Student: The target is a bacterial YdhG-like domain-containing protein, with this sequence: METSNAGFGTIDEYHALVPAEVRRLLDTLRKAIRSAAPDAEEVISYNMPGFRWNGMLVWYAANKHHIGFYPSASPLVVFEDELAPYKTSKGAIQFPLDRPIPVALVKKIVKYRVAENLEKQQLKRTAAPRRTHR

The starting design is a 68-residue minibinder: GPEAEFSRSALLAFMFDSEEEADEFEAALLRELREEGEEEPDPDVLAILASVMKWLREDVREYRASLQ

Predicted structure:
């Protein structure tokens, strides 16, 4: 998939598109995610940096006035109190560009997503037909 | 230059200047979703993409309003 303005195939390429201040925030976020999900694969998916381990874990993206972090809906319920300072939408959190990335909270969210993906994968293997469709 | 003077191209690696571009991007996202899903889109991914598009369209509208 390509946008009308730019193309990129890796997270390094994506980060290179932003100025240093935003890039530092993206680097911090990427490092926090890697720390919490060391076996995850870095990908570009839906034109966004993403991390995959037994399915997609999280995405993030730079917007004009915030960084969007997209860990799916369930962590927003679990960590509602810690997320109170941030603007949110279903499955989505805004990190303002004028504040540090909440690294500890990001790690908690990603670890929660890792556990969810593992559990979902194991339920598929024990509860659903195991044959694959072509 | 300083961060406040981002090139539009660098910002628009993920953002757009018009509703038409946002519509095209959304169509491309939904096409990718269908191609990666087997039979049904994952509702969690659908919700994420809807949130992505919501904030992108807000940015488009804000940008276009600033040109007036």

Where do they meet?

Tutor: Every structure and outcome here is a computed prediction, not a measurement. The binder's second helix lies against the target's Tyr46 and Asn47. Its third helix crosses the target's Met48, Trp59 and Tyr70 and runs along the stretch from Lys87 to Gln94. A binder loop carrying Phe14 and Met15 reaches the target's Met48, Ala61 and Lys64.

Student: Does the binder attach better after A13L?

Tutor: No, it is predicted to attach about as before. The binder's loop residue Ala13 only grazes the target's Asn47, whereas leucine rests against the target's Tyr14, Leu17 and Val18. That hydrophobic match brings no clear gain, so the starting sequence remains the working design.

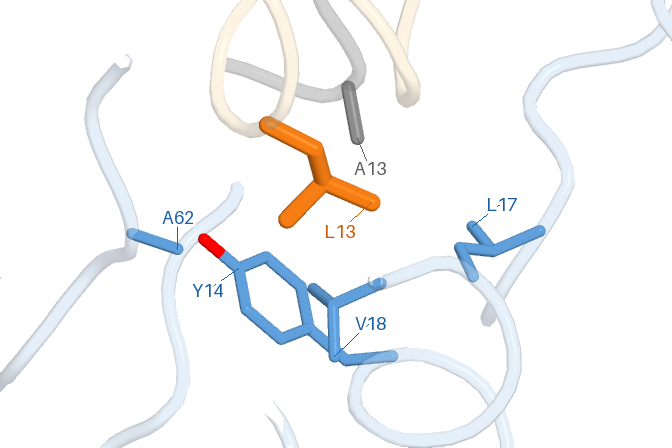
A13L near the target's Tyr14, Leu17 and Val18, with the old binder overlaid on the new pose, the old side chain gray, the new one orange and target residues blue. Dashes in these pictures mark polar contacts in a single prediction; some don't hold up in repeat predictions, and the text doesn't count them.

Student: Would Y63R make it lose grip?

Tutor: Yes, its predicted grip loosens greatly. Tyr63, in the binder's third helix, brushes the target's Lys64. Arginine puts a positive charge close to that lysine, and the pose shifts. Repulsion may contribute, as may losing the aromatic ring.

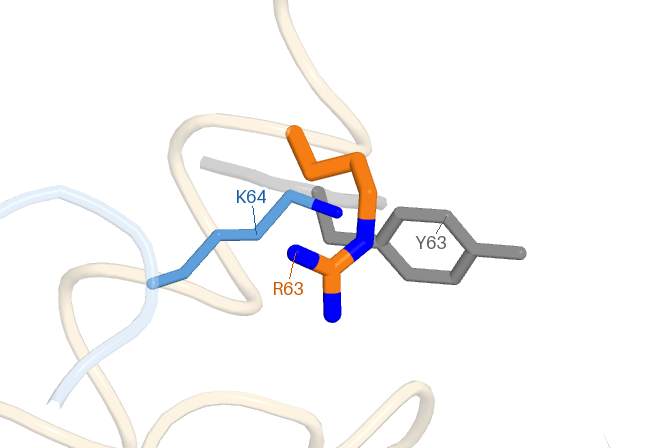
Y63R beside the target's Lys64, with the old binder overlaid on the new pose.

Student: Does it bind better with A13K+A47D+I48N+W55Y?

Tutor: No, far worse in the prediction, with no reliable pose. The binder's Ala13 and Ala47 touch the target's Asn47 and Lys90, respectively. Binder Ile48 sits against target Trp59 and Tyr70, and binder Trp55 covers target Thr88, Ser89 and Ala92 through Gln94. Making Ile48 polar and shrinking Trp55 could strip away much packing, but no mutation is isolated.

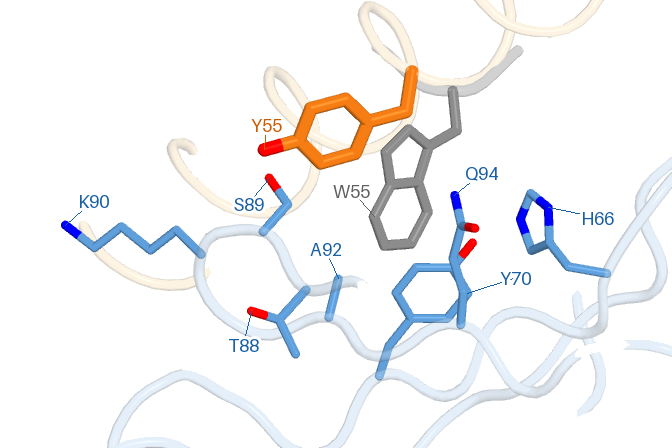
W55Y overlaid on the earlier pose, among target residues including Thr88, Ser89, Ala92 and Gln94.

Student: Does E3L+E32K+D44Y+S51Y hurt or help?

Tutor: It hurts predicted binding badly, leaving the placement uncertain. The binder's Glu3 has no lasting contact, and its Asp44 skims the target's Ser72. Its Glu32 hydrogen-bonds to the backbone of target Tyr46, and its Ser51 to target Ser89 and the Lys90 backbone. Reversing a charge or crowding the serine's place could disrupt those bonds.

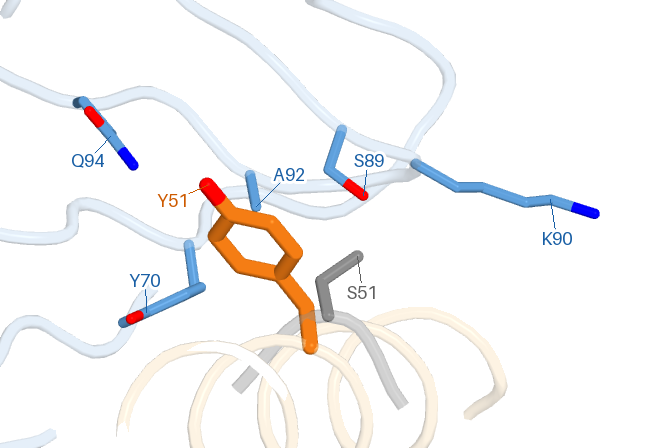
S51Y overlaid on the earlier pose, near the target's Ser89, Lys90 and Ala92.

Student: D44Y alone: keep or toss?

Tutor: Toss; predicted binding worsens sharply, with no dependable pose. This mutation could therefore account for the previous result by itself. Slight contact with the target's Ser72 hardly explains it. The binder's Asp44 lies near the start of the third helix, where aspartate often stabilizes the first turn, so its role may be structural.

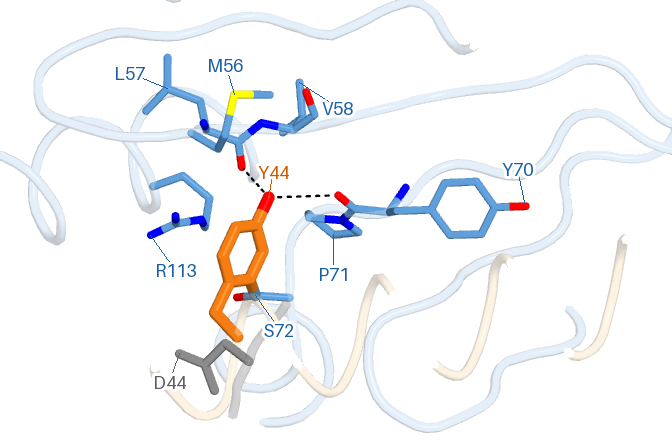
D44Y with target residues including Tyr70, Pro71 and Ser72.

Student: Is attachment better after F6W+L29P+V52I+E62D?

Tutor: No, it is expected to attach far less well, and no convincing pose emerges. The binder's Phe6 and Glu62 have no stable contacts, but its Leu29 leans on target Tyr46, and its Val52 on target Met48 and Tyr70. Proline could break the second helix and isoleucine could crowd a snug site, though their effects can't be separated.

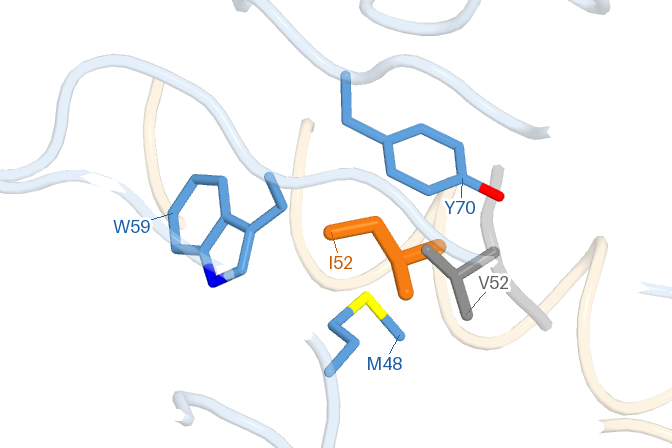
V52I beside the target's Met48, Trp59 and Tyr70.

Student: Would M15L+E38N+E39H+D59H loosen the grip?

Tutor: Yes, the modelled grip is much looser, and the pose is unsettled. The binder's loop residues Glu38 and Glu39 make no regular contact. Its Met15 lies against target Lys64, and its Asp59 hydrogen-bonds to target Asn63. Losing that bond, or acidic charge facing a lysine-rich site, might matter.

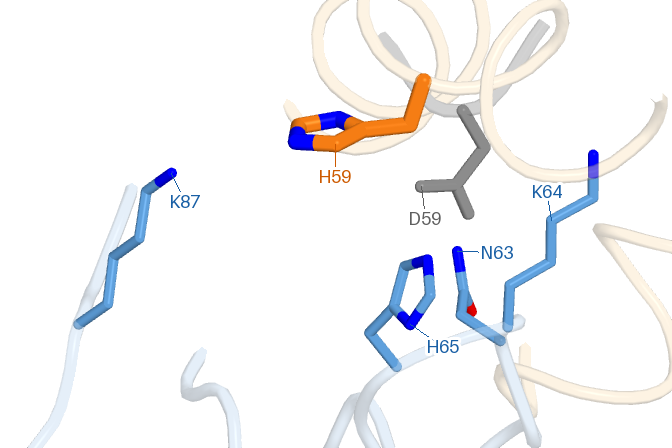
D59H overlaid on the earlier pose, near the target's Asn63, Lys64 and His65.

Student: Does E38K+D44N give better binding?

Tutor: No, predicted binding is far worse. Binder position 38 stays off the target, and Asn44 grazes target Ser72 just as aspartate does. Farther away, the binder's Phe14 leaves target Met48 and Ala61 for Pro19. Both mutations remove a negative charge, but the local contacts don't explain the drop.

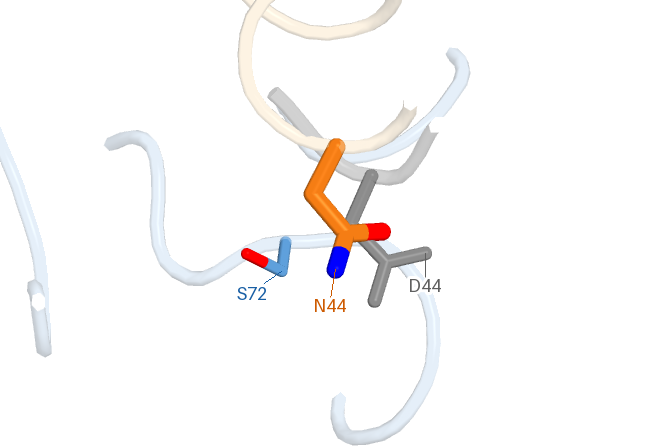
D44N beside the target's Ser72.

Student: Does L11R hurt or help?

Tutor: It helps predicted binding, and this becomes the working design. Neither leucine nor arginine at this binder loop position holds a steady target contact. Elsewhere, the binder's Trp55 gains packing against target Lys87. The effect seems indirect, and the contacts leave its cause unclear.

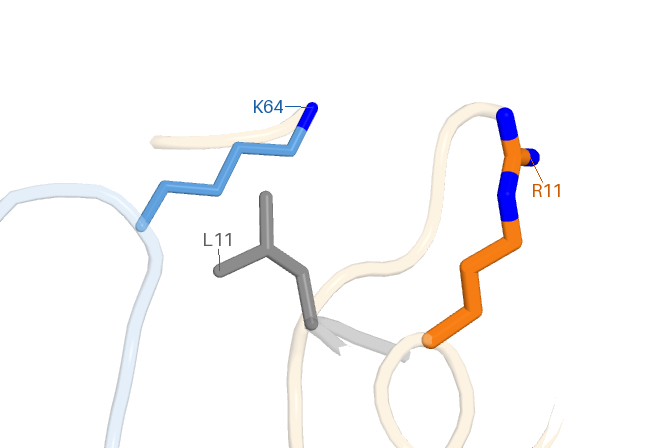
L11R with the target's Lys64.

Student: Keep or toss D59E+E62G?

Tutor: Toss; computed binding falls steeply, without a trustworthy pose. In the working design, binder Asp59 hydrogen-bonds to target Asn63 and rests on Lys64, while binder Glu62 skims target His65. Glutamate keeps the charge but may overreach, and glycine may weaken the third helix. Either could be responsible.

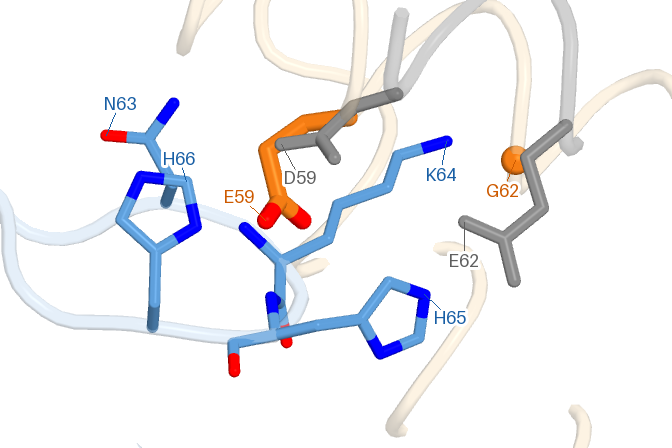
D59E+E62G overlaid on the earlier pose, near the target's Asn63, Lys64, His65 and His66.

Student: Does it attach better after F14D+D44H?

Tutor: No, it is predicted to attach much less well, with no clear placement. The binder's Phe14 lies against target Met48, Ala61 and Asn63, a partly hydrophobic patch that may suit a carboxylate poorly. But binder Asp44, which lightly touches target Ser72 and Lys120, is replaced too, so the blame is unresolved.

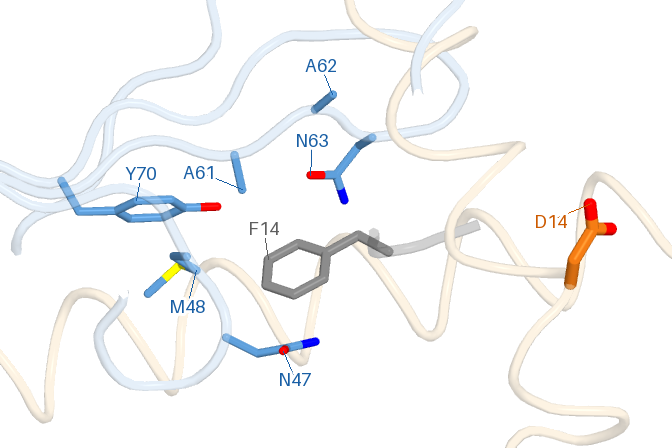
F14D overlaid on the earlier pose, near the target's Met48, Ala61 and Asn63.

Student: Would S9I+L49W+V52M+E62N cost it grip?

Tutor: Yes, a great deal in the prediction, and the pose becomes unreliable. The binder's Ser9 and Glu62 only brush target Leu17 and His65. Its Leu49 meets target Tyr46, and its Val52 meets target Met48 and Tyr70. Enlarging both central side chains may overfill the interface, though neither is tested alone.

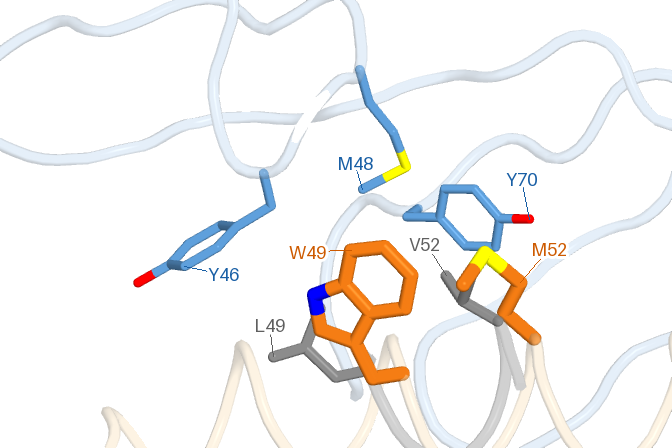
L49W and V52M with the target's Tyr46, Met48 and Tyr70.

Student: Is binding better with L29I+Y63N?

Tutor: No, it is modelled as far worse. Binder Ile29 keeps leucine's contact with target Tyr46 and adds Asn47. The binder's new Asn63 presses on target Lys64, which tyrosine only grazes. These added contacts don't explain the loss. Both newcomers favor helices less than the residues they replace, which might matter.

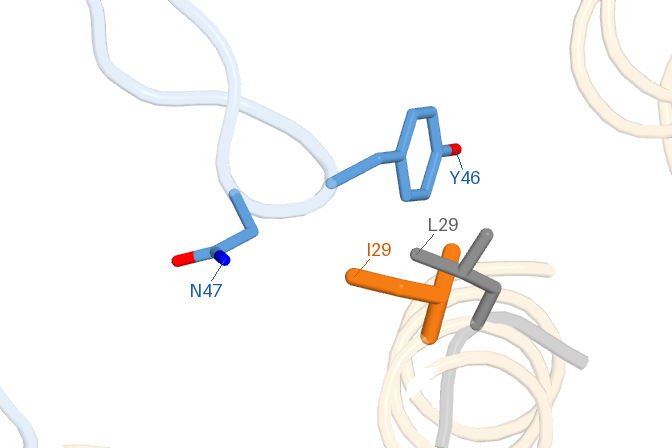
L29I beside the target's Tyr46 and Asn47.

Student: Does F6I+F14T+E32D+L33R hurt or help?

Tutor: It hurts heavily in the prediction. Binder position 6 loses target Pro19, and Thr14 trades phenylalanine's packing for faint contact with target Ala62 and Asn63. Binder Arg33 still lies against target Tyr46, but the shorter Asp32 loses its packing and hydrogen bond there, and binder Glu36 loses its bond to that tyrosine too. Together these losses plausibly weaken the interface.

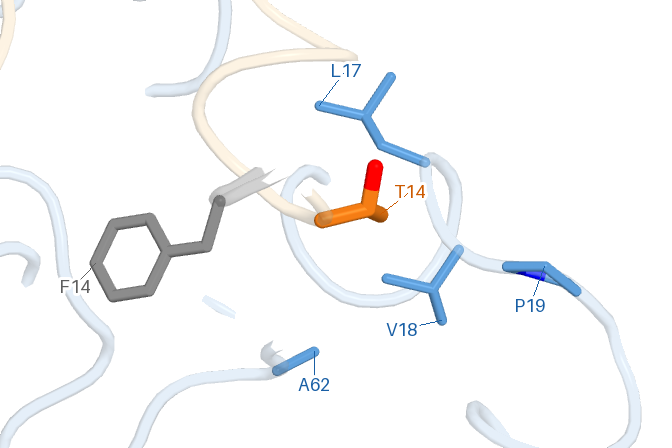
F14T near the target's Leu17, Val18, Pro19 and Ala62, with the old binder overlaid on the new pose.

Student: S51W: keep or toss?

Tutor: Toss; predicted binding is much weaker, with no credible pose. The binder's small Ser51 hydrogen-bonds to target Ser89 and the Lys90 backbone. Tryptophan removes the hydroxyl and probably cannot fit so close to that loop.

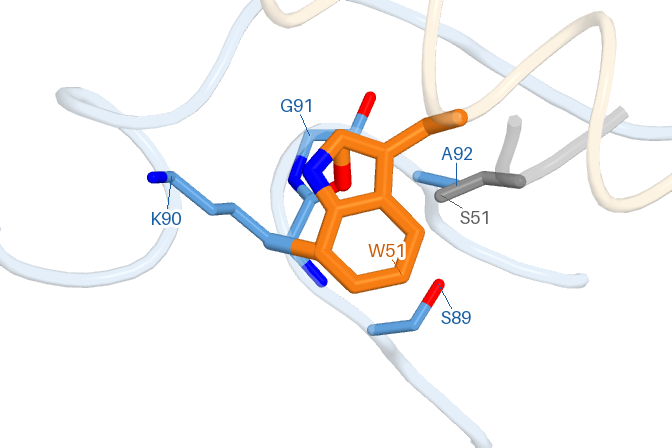
S51W beside the target's Ser89, Lys90, Gly91 and Ala92.

Student: Does the binder attach better after A13L+F14S?

Tutor: Yes, it is predicted to attach better, and both mutations join L11R in the working design. Binder position 13 goes from grazing target Tyr14 and Ala62 to packing on Asn63. Binder Ser14 gives up phenylalanine's patch and meets target Lys64. Nearby, binder Arg11 gains a backbone hydrogen bond to target Asn47, and binder Leu12 reaches target Tyr14. The loop appears to settle differently. A13L alone makes little difference in the starting design, so serine or the combination may be responsible.

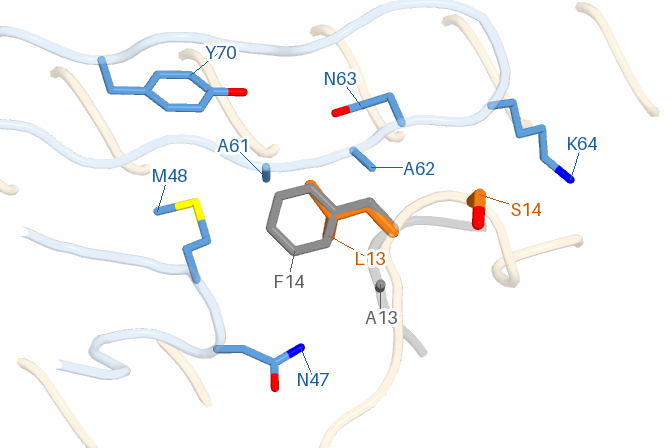
A13L+F14S with target residues including Met48, Ala61, Asn63 and Lys64.

Student: Would L12P+E24A+L33A+E36K loosen its grip?

Tutor: No, its predicted grip tightens, and all four enter the working design. Binder Pro12 keeps leucine's contacts with target Tyr14, Leu17 and Val18. Binder Ala33 still touches target Tyr46, and position 24 stays off the target. Binder Lys36 hydrogen-bonds to target Ser45, whereas glutamate bonds to Tyr46. Binder Ala10 also moves from target Gly7 onto Tyr14, Ile44 and Asn47. Proline may stiffen the loop usefully, but no single mutation can take the credit.

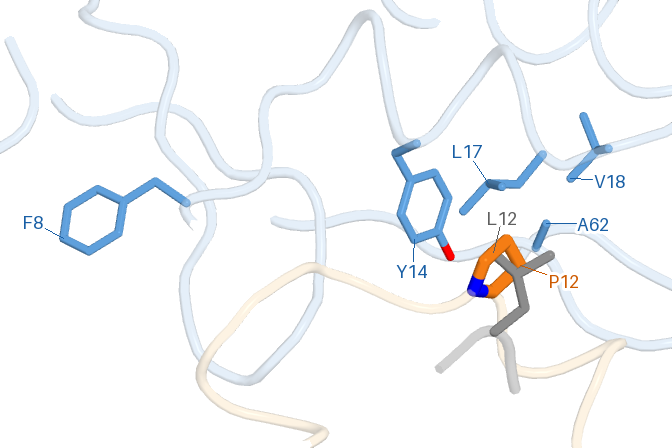
L12P among target residues including Tyr14, Leu17 and Val18.

Student: Does it bind better with R11K+S51E?

Tutor: No, far worse by prediction. Binder Lys11 loses the backbone hydrogen bond to target Asn47 and only brushes Phe8, while binder Ala10 loses its new packing. Binder Glu51 keeps a bond to target Ser89 and touches Lys90, but no longer bonds to its backbone. Two regions suffer, so either mutation could matter.

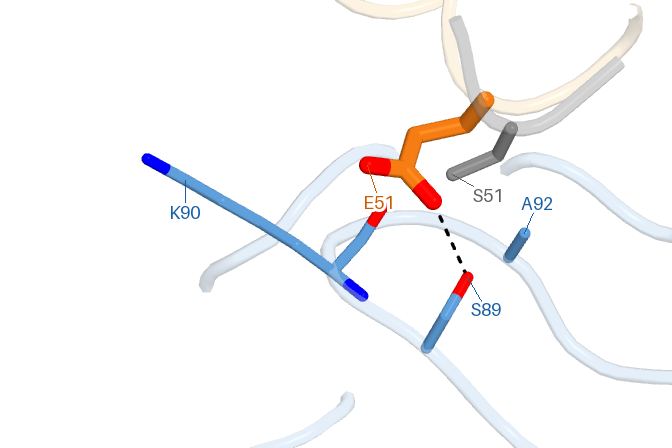
S51E beside the target's Ser89, Lys90 and Ala92.

Student: Which design comes out best overall?

Tutor: The one carrying L11R+L12P+A13L+F14S+E24A+L33A+E36K. It has a confidently modelled interface and is predicted to bind far better than the start. Its sequence is: GPEAEFSRSARPLSMFDSEEEADAFEAALLREAREKGEEEPDPDVLAILASVMKWLREDVREYRASLQ

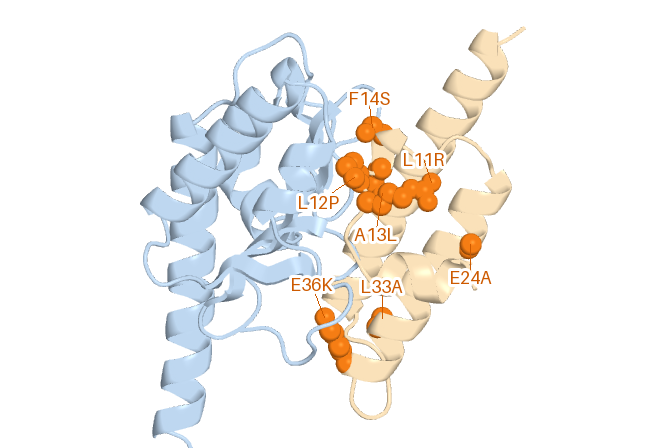
The whole final complex, with the target pale blue, the binder pale orange and side chains that differ from the start as orange spheres.

Student: What does this target want from a binder?

Tutor: The predictions favor a third helix with hydrophobic Ile48 and Val52 against the target's Tyr70 and its neighbors, and a broad aromatic Trp55 over the target's Lys87 to Gln94 stretch. They favor a small hydrogen-bonding Ser51 beside target Ser89 and Lys90, with acidic Glu58 and Asp59 facing target Lys87 and Asn63. The target's Tyr46 is surrounded by the binder's aliphatic Leu29, Ala33, Val45 and Leu49, with Glu32 bonding to its backbone.

In the binder's loop, they favor Arg11, then a nonpolar residue such as Pro12 against target Tyr14, Leu17 and Val18. Binder Leu13 and the small Ser14 form backbone hydrogen bonds with target Ala62, and binder Asp17 makes a salt bridge with target Lys64.

On the binder, they argue most directly against bulk at 51, tyrosine replacing Asp44 and arginine replacing Tyr63. Proline within the second helix, a polar residue at 48 and larger residues at 49 or 52 also look risky, though that evidence comes only from combined mutations.